Student: What chemical problem does this site on a bacterial glyoxalase-like domain-containing protein pose?

Tutor: It mixes aromatic and aliphatic side chains with polar and charged ones, so a binder must cover greasy surface without stranding hydrogen-bonding groups. All structures and outcomes here are model predictions, untested by experiment.

Student: The target is: MTQVARRMGAVFVDRCSQSWIVRDPDGNFWILPSAADGWRRRQPYDADKSDHLEPVPAHYRTMLGLPF

The starting antibody Fv is: VH: QVQLVQSGAEVKKPGESVKVSCKASGYISDSAFFHWVRQAPGQGLEWMGWIRPVSGITQYNEKFKGRVTITADKSTSTAYMELSSLRSEDTAVYYCARLLLYLQYWGQGTTVTVSS VL: DIQMTQSPSSLSASVGDRVTITCKASQNVYKYLAWYQQKPGKAPKLLISSASSLQSGVPSRFSGSGSGTDFTLTISSLQPEDFATYFCQQYDEEPMTFGQGTKVEIK

A model of the two together, with the target as the first chain:
């Protein structure tokens, strides 16, 4: 786990799929099917199979409507 | 593919208001929020704010001190930016955009000219 | 607000030249730095995000480097379609801010 991921909270972009990926406070990863209502419609994401998660700054949590 | 189409050019006098529209067409599920950015003639870009249309939540650049209002109509996939108490230094091209990390879409720009 | 200072403000170059543009942030922005290309009458086009991550479809002659406060955009061999204005932009915190731009002109 990188220092950037801890500091910037739990939002990433998967560089290959260009999808929003979220790590919740319990450490589970989720893919958001859209930015509009994605947290409610989230699906499990297998972080062990991803080489290209790019962290984004914490203000993206508000932009995506995350509860954390 | 997503297109952002903005309303046409405006000519205004100081003290008036302008309201620019930005309609998203095509696939819009990742258009959860719109940014507004302006560019004065021969100058750099200046971020004005964003809106998340589903919730109506906004964030604004404090430089505009309550003169800017960003709204959205999710039923028509349209965002609006209204700038009040116009001054000559508000003359600029106004862009709506989705400034996501890997997915960026920009409108064509709306020229607003403020002159007496 | 984070100030972004680009240099040079303009430069003249020939096709085939190596071009380097620098961007300095007034505080640490980590790697949350993007580079844009803008041609007259057009909206900006994203070239690079995360300081060095090339956007899909952008030619490999473009590269970015740096972290913290000092960043560089390099065009290894300038092409005719590269004559444009280039902007850096930090997205570490709001308000997101842009450099004033570097105009790359034909010599």
């Amino acid at each position: 786990m990188t220092q950037v991921a801890r500091r910037m909270g739990a939002v990433f972009v998967d560089r290959c799929s260009q999808s929003w990926i979220v790590r919740d406070p319990d450490g589970n990863f989720w893919i958001l099917p859209s930015a509009a209502d994605g947290w409610r419609r989230r699906q499990p994401y297998d972080a062990d199979k991803s080489d290209h998660l790019e962290p984004v700054p914490a203000h993206y949590r508000t932009m995506l409507g995350l509860p954390f | 593919q997503v297109q952002l189409v903005q309303s046409g050019a405006e000519v205004k006098k100081p003290g008036e208001s302008v309201k620019v529209s930005c309609k998203a067409s095509g696939y819009i599920s990742d258009s959860a929020f719109f940014h507004w950015v302006r560019q004065a003639p021969g100058q750099g870009l200046e971020w004005m704010g964003w809106i998340r249309p589903v919730s109506g939540i906004t964030q604004y650049n404090e430089k505009f001190k309550g003169r800017v209002t960003i709204t959205a109509d999710k039923s028509t996939s349209t965002a609006y930016m209204e700038l009040s108490s116009l001054r000559s230094e508000d003359t600029a091209v106004y862009y709506c955009a989705r400034l996501l990390l890997y997915l960026q879409y920009w409108g064509q720009g709306t020229t607003v000219t403020v002159s007496s | 607000d984070i100030q972004m200072t680009q240099s040079p403000s303009s430069l003249s170059a020939s096709v085939g030249d190596r071009v380097t543009i620098t961007c300095k942030a007034s505080q640490n922005v980590y790697k949350y730095l993007a580079w844009y290309q803008q041609k007259p009458g057009k909206a900006p086009k994203l070239l690079i995000s995360s300081a060095s991550s090339l956007q899909s479809g952008v030619p490999s002659r473009f590269s970015g480097s740096g972290s913290g406060t000092d960043f560089t955009l390099t065009i290894s061999s300038l092409q005719p379609e590269d004559f444009a204005t280039y902007f850096c932009q930090q997205y570490d915190e709001e308000p997101m801010t842009f450099g004033q731009g570097t105009k790359v002109e034909i010599k």

Tutor: Numbering is sequential along each chain. Binder residues carry HC or LC, for heavy or light chain; unlabelled residues are the target's. Each trial is compared with the template, the best design so far.

Student: The first trial combines LC S50L and LC Y91G. The serine hydrogen-bonds to E54; the tyrosine rests on P57, its backbone bonding to H59.

Tutor: It ranks worse, with no reliable placement on the target. Losing either the hydroxyl or the ring could be responsible.

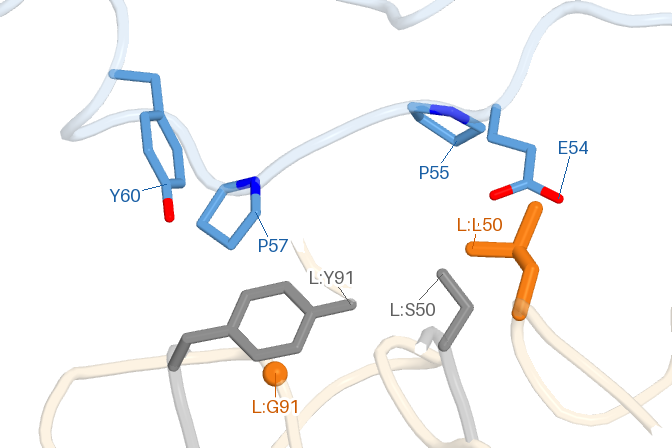
LC Y91G and LC S50L near E54, P57 and Y60, with old side chains gray, new ones orange and target residues blue. The close-ups each come from a single predicted structure, whose polar contacts are dashed; only those that persist from model to model count as bonds in the text.

Student: What about LC D92Y, in CDR-L3? The aspartate only grazes P57 and H59.

Tutor: Predicted binding is reduced. The pose is uncertain, so contacts cannot explain why.

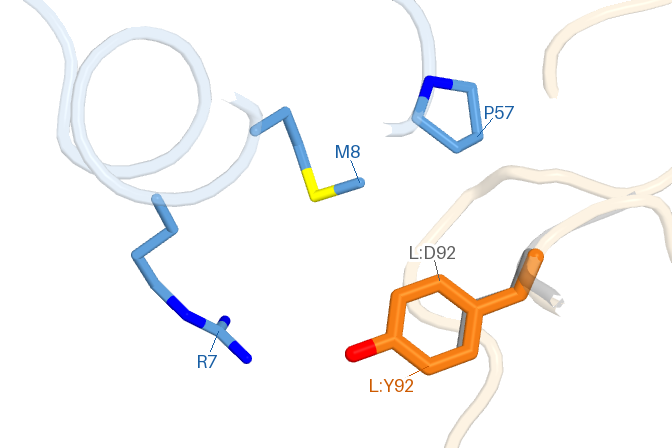
LC D92Y overlaid on the template's pose, near R7, M8 and P57.

Student: Take HC Y102L, HC L103D, LC Y30A and LC Y32L together. HC Y102 contacts V13, R15 and Q18 and hydrogen-bonds to E54; HC L103 brushes Q18. LC Y32 covers V56 and P57, while LC Y30 has no lasting contact.

Tutor: This is a poorer predicted binder, without a dependable pose. Removing the contacting rings may hurt, but no substitution is isolated.

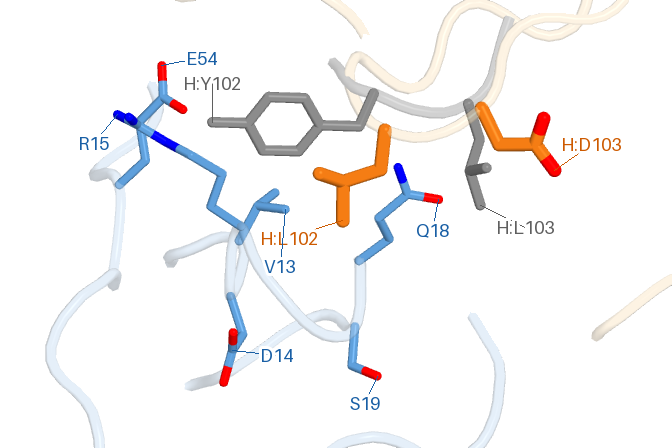
HC Y102L and HC L103D overlaid on the template's pose, near V13, R15, Q18 and E54.

Student: And LC Y32N alone, replacing that ring over V56 and P57?

Tutor: It ranks worse, and its placement is unclear. Those nonpolar side chains probably suit a broad ring better than a small amide.

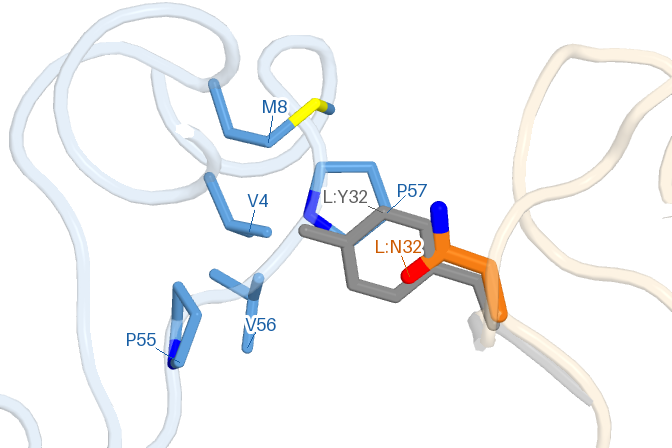
LC Y32N overlaid on the template's pose, near P55, V56 and P57.

Student: LC E94S shortens a CDR-L3 glutamate that touches and hydrogen-bonds to H59.

Tutor: The modelled interface improves greatly, making this the template. Serine still bonds to H59, and the pose shifts: HC F33 gains W20 and Y60, and the HC S31 backbone bonds to W20, though HC R52 loses its bonds to the M63 and L64 backbone. The shorter side chain may let the antibody settle against the target's aromatics.

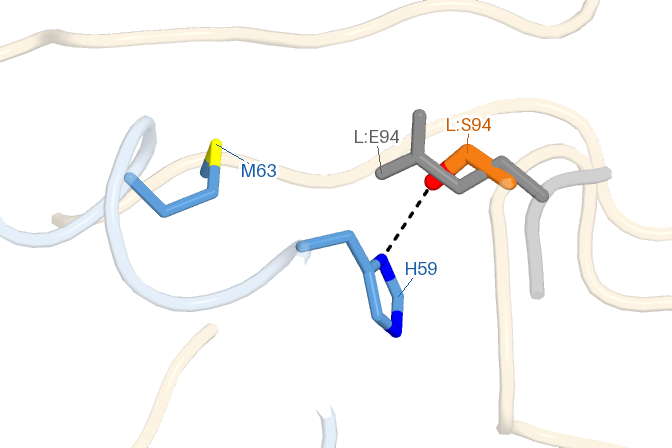
LC E94S beside H59 and M63.

Student: In CDR-H2, HC W50 now lies against H59, Y60 and M63. What does HC W50K do?

Tutor: Predicted binding is sharply reduced. Lysine keeps only M63; a thin, charged chain presumably cannot replace the indole's flat surface.

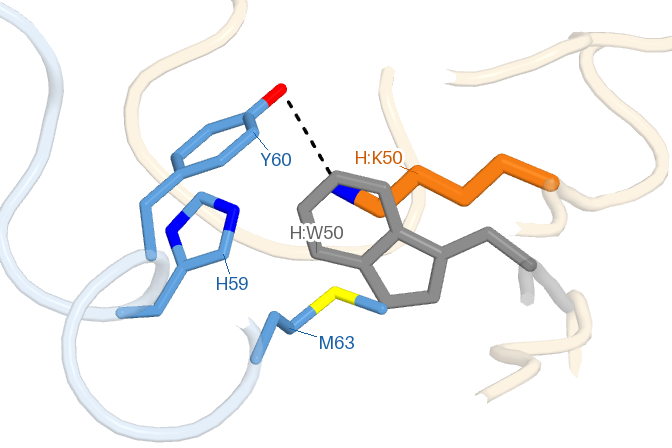
HC W50K beside H59, Y60 and M63.

Student: HC F33L changes the CDR-H1 ring touching W20, Y60, M63 and L64.

Tutor: It ranks far worse. Leucine reaches only M63, suggesting that hydrophobicity is insufficient without the ring's size and shape.

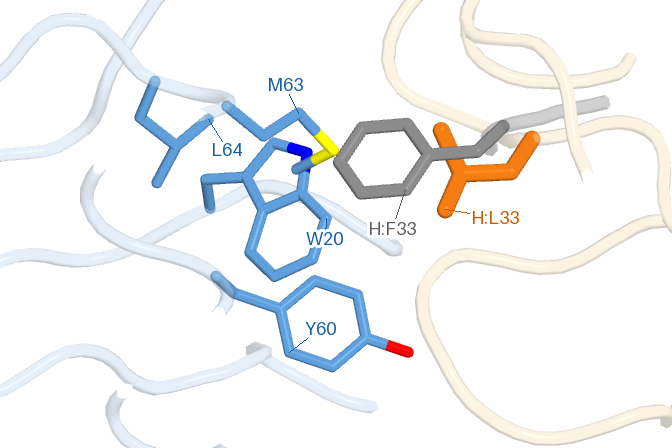
HC F33L among W20, Y60, M63 and L64.

Student: Consider HC S31N with HC I57L. The serine touches W20 and makes backbone-mediated hydrogen bonds with W20 and Q18; the isoleucine meets M63.

Tutor: This is a better predicted binder, and both substitutions carry forward. Those contacts persist, and asparagine adds a hydrogen bond to S34. Its longer reach may help, but so might leucine's shape.

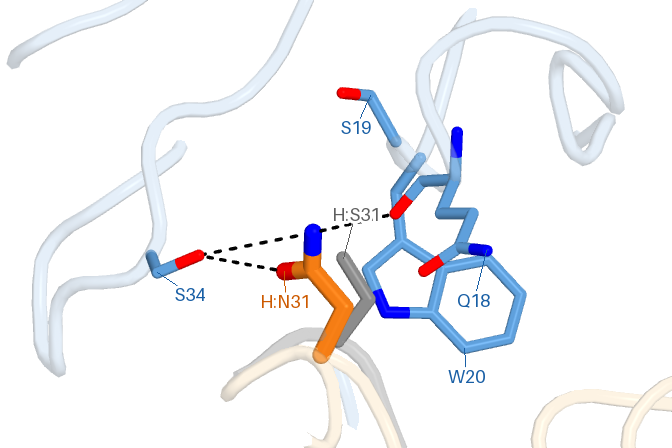
HC S31N beside Q18, W20 and S34.

Student: Now HC F33L, HC R52L, HC T58K and HC L100P. The phenylalanine has the same partners; the arginine bonds to the A35 backbone and touches M63 and L64. The threonine skims M63, and the leucine contacts V13, Q18 and W20.

Tutor: The modelled interface deteriorates badly. HC L33 hardly reaches Y60 and M63, HC L52 cannot make arginine's bond, HC K58 makes no stable contact, and HC P100 loses Q18. HC F33L is damaging alone, so it may explain much of this.

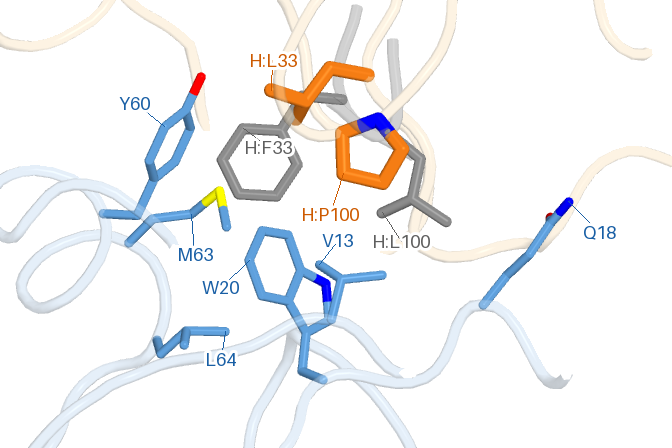
HC L100P and HC F33L near V13, Q18, W20, Y60 and M63.

Student: How about HC R52Y, HC S55F, LC Y32F and LC D92L? The arginine holds A35, M63 and L64, the serine touches A36, the tyrosine covers V56 and P57, and the aspartate grazes P57 and H59.

Tutor: It ranks worse. HC Y52 hydrogen-bonds to W20, HC F55 adds M63 and L64, LC F32 keeps its partners, and the LC L92 backbone bonds to H59. However, HC F33 loses L64 and HC W50 loses H59, so the added bulk may displace existing packing.

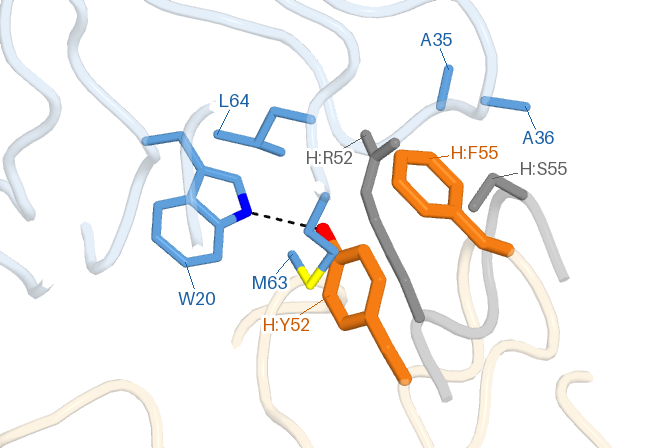
HC R52Y and HC S55F near W20, A36, M63 and L64.

Student: HC R52Y also comes with HC S55T, HC L103E and HC Q104H. The arginine and serine start as before; the leucine brushes Q18, and the glutamine has no consistent partner.

Tutor: Predicted binding is improved, and all four enter the template. HC Y52 bonds to W20 while packing against M63 and L64. HC T55 bonds to the M63 backbone and touches L64, HC E103 bonds to Q18, and HC H104 makes no steady contact. Pairing polar groups around the greasy patch plausibly helps, though the credit cannot be divided.

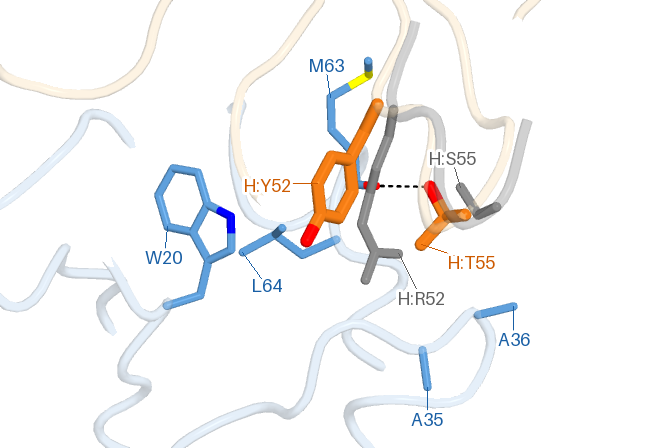
HC R52Y and HC S55T near W20, A35, M63 and L64.

Student: Next come HC N31F, HC F33P, HC L101F and LC E93N. The asparagine bonds with Q18, W20 and S34; the phenylalanine contacts W20, Y60, M63 and L64. The leucine touches V13, R15 and E54, and the glutamate skims H59.

Tutor: This is a much poorer predicted binder. HC F31 trades hydrogen bonds for packing, HC F101 swaps R15 for V56, and LC N93 still skims H59. HC P33 retains only M63, echoing HC F33L and making it a likely contributor.

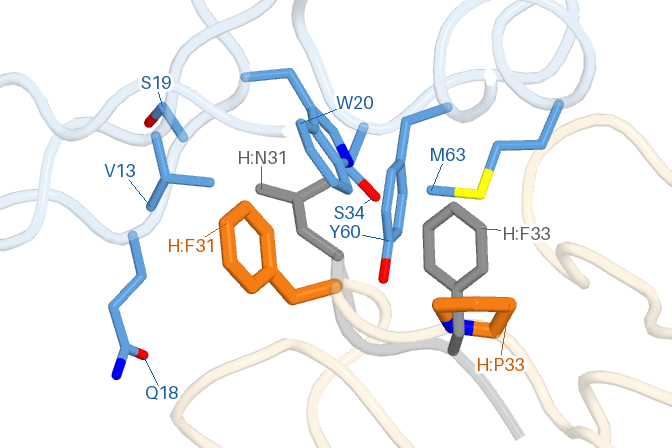
HC N31F and HC F33P near Q18, W20, S34, Y60 and M63.

Student: HC N31S and LC S50I replace residues that hydrogen-bond to S34 and E54, respectively. What follows?

Tutor: Predicted binding is essentially unchanged, so the template stays. Both bonds disappear, but HC S31 keeps Q18 and W20, and HC D30 picks up S34, perhaps compensating. Neither original bond seems essential.

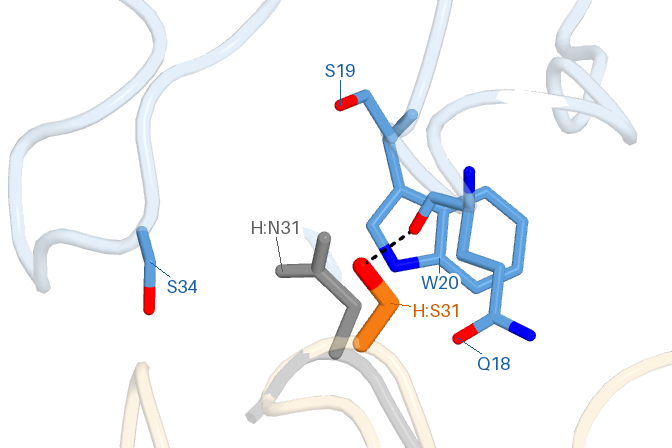
HC N31S beside Q18, W20 and S34.

Student: HC I28T alters a CDR-H1 residue with no regular target contact.

Tutor: It ranks about the same and is not kept. Threonine finds no partner either, which probably explains the indifference.

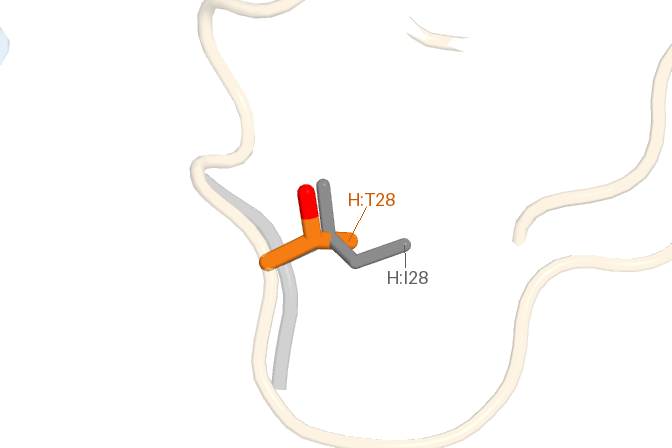
HC I28T, with no target residue close enough to draw.

Student: HC L99I, in CDR-H3, likewise changes a residue without lasting contact.

Tutor: It ranks better and joins the template. Isoleucine gains no partner, while HC L100 loses V13 and HC N31 its backbone bond to W20. Contacts do not explain the gain; an effect on loop shape is possible.

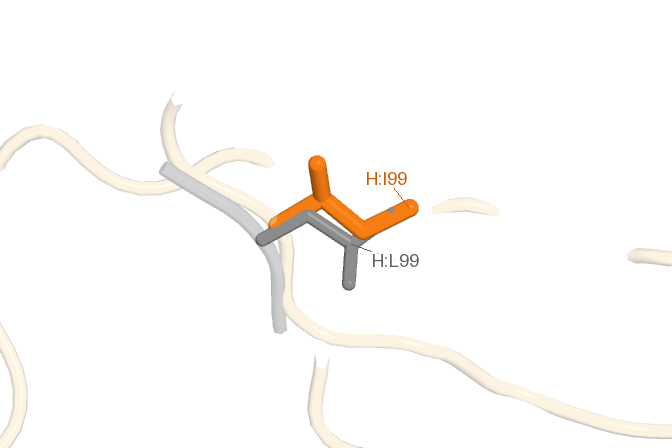
HC L99I, with no target residue close enough to draw.

Student: What of HC I51F with LC D92N? The isoleucine brushes M63; the aspartate grazes P57 and H59.

Tutor: The modelled interface deteriorates. Phenylalanine makes no steady contact, and asparagine grazes the same residues. Despite gains at L64 and V56, HC F33 loses Y60 and HC W50 loses H59 and Y60, suggesting disturbed aromatic packing.

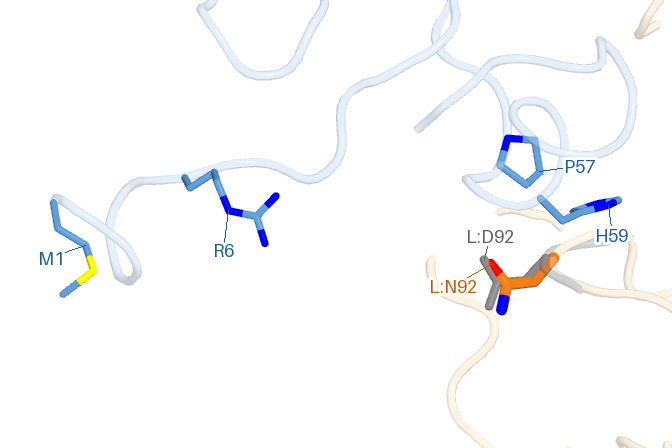
LC D92N near R6, P57 and H59.

Student: And HC F33G, removing the ring against W20, Y60 and M63?

Tutor: Predicted binding is greatly reduced. Glycine holds no contact, the pose shifts, and HC N31 loses its bonds to Q18 and S34. The ring apparently seats the surrounding loop too.

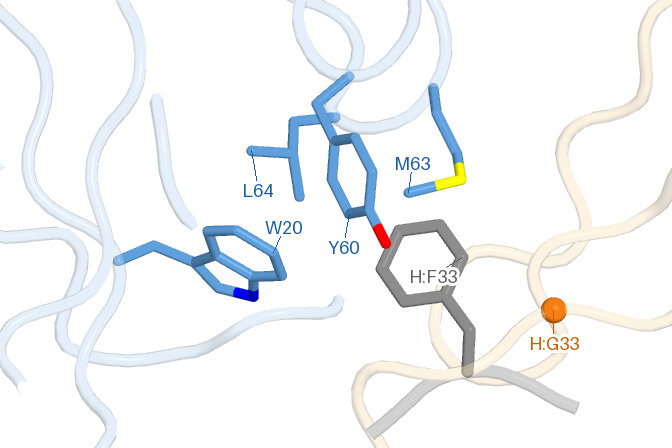
HC F33G near W20, Y60, M63 and L64.

Student: Which design is best overall?

Tutor: The template carrying LC E94S and HC S31N, R52Y, S55T, I57L, L99I, L103E and Q104H. It ranks far better than the start, with a confidently predicted interface.

Its sequence is: VH: QVQLVQSGAEVKKPGESVKVSCKASGYISDNAFFHWVRQAPGQGLEWMGWIYPVTGLTQYNEKFKGRVTITADKSTSTAYMELSSLRSEDTAVYYCARILLYEHYWGQGTTVTVSS VL: DIQMTQSPSSLSASVGDRVTITCKASQNVYKYLAWYQQKPGKAPKLLISSASSLQSGVPSRFSGSGSGTDFTLTISSLQPEDFATYFCQQYDESPMTFGQGTKVEIK

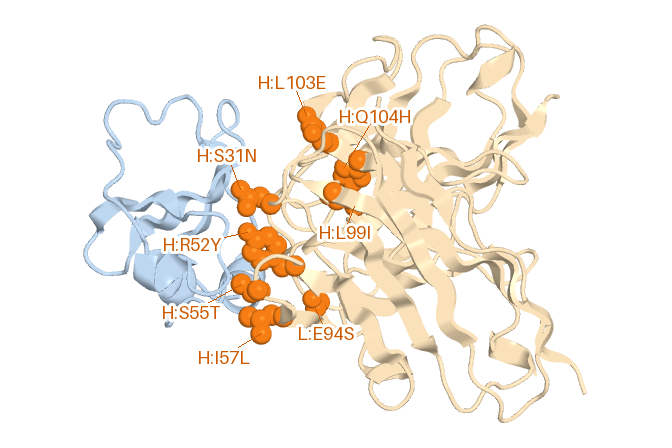
The final complex, with the target pale blue, the binder pale orange and changed side chains as orange spheres.

Student: So what does this target want?

Tutor: The predictions favor large aromatics at HC F33 and HC W50 against W20, H59, Y60 and M63, a ring at LC Y32 over V56 and P57, and a small polar residue at LC S94 beside H59. With less individual evidence, they support keeping LC Y91 on P57, nonpolar HC L100 and HC L101 against W20 and V13, and hydrogen-bonding side chains at HC Y52, HC T55, HC Y102 and HC E103 for W20, the M63 backbone, E54 and Q18. They disfavor shrinking the central rings or placing lysine at HC W50, and every trial replacing LC D92 ranks worse, though only tyrosine is tried there alone.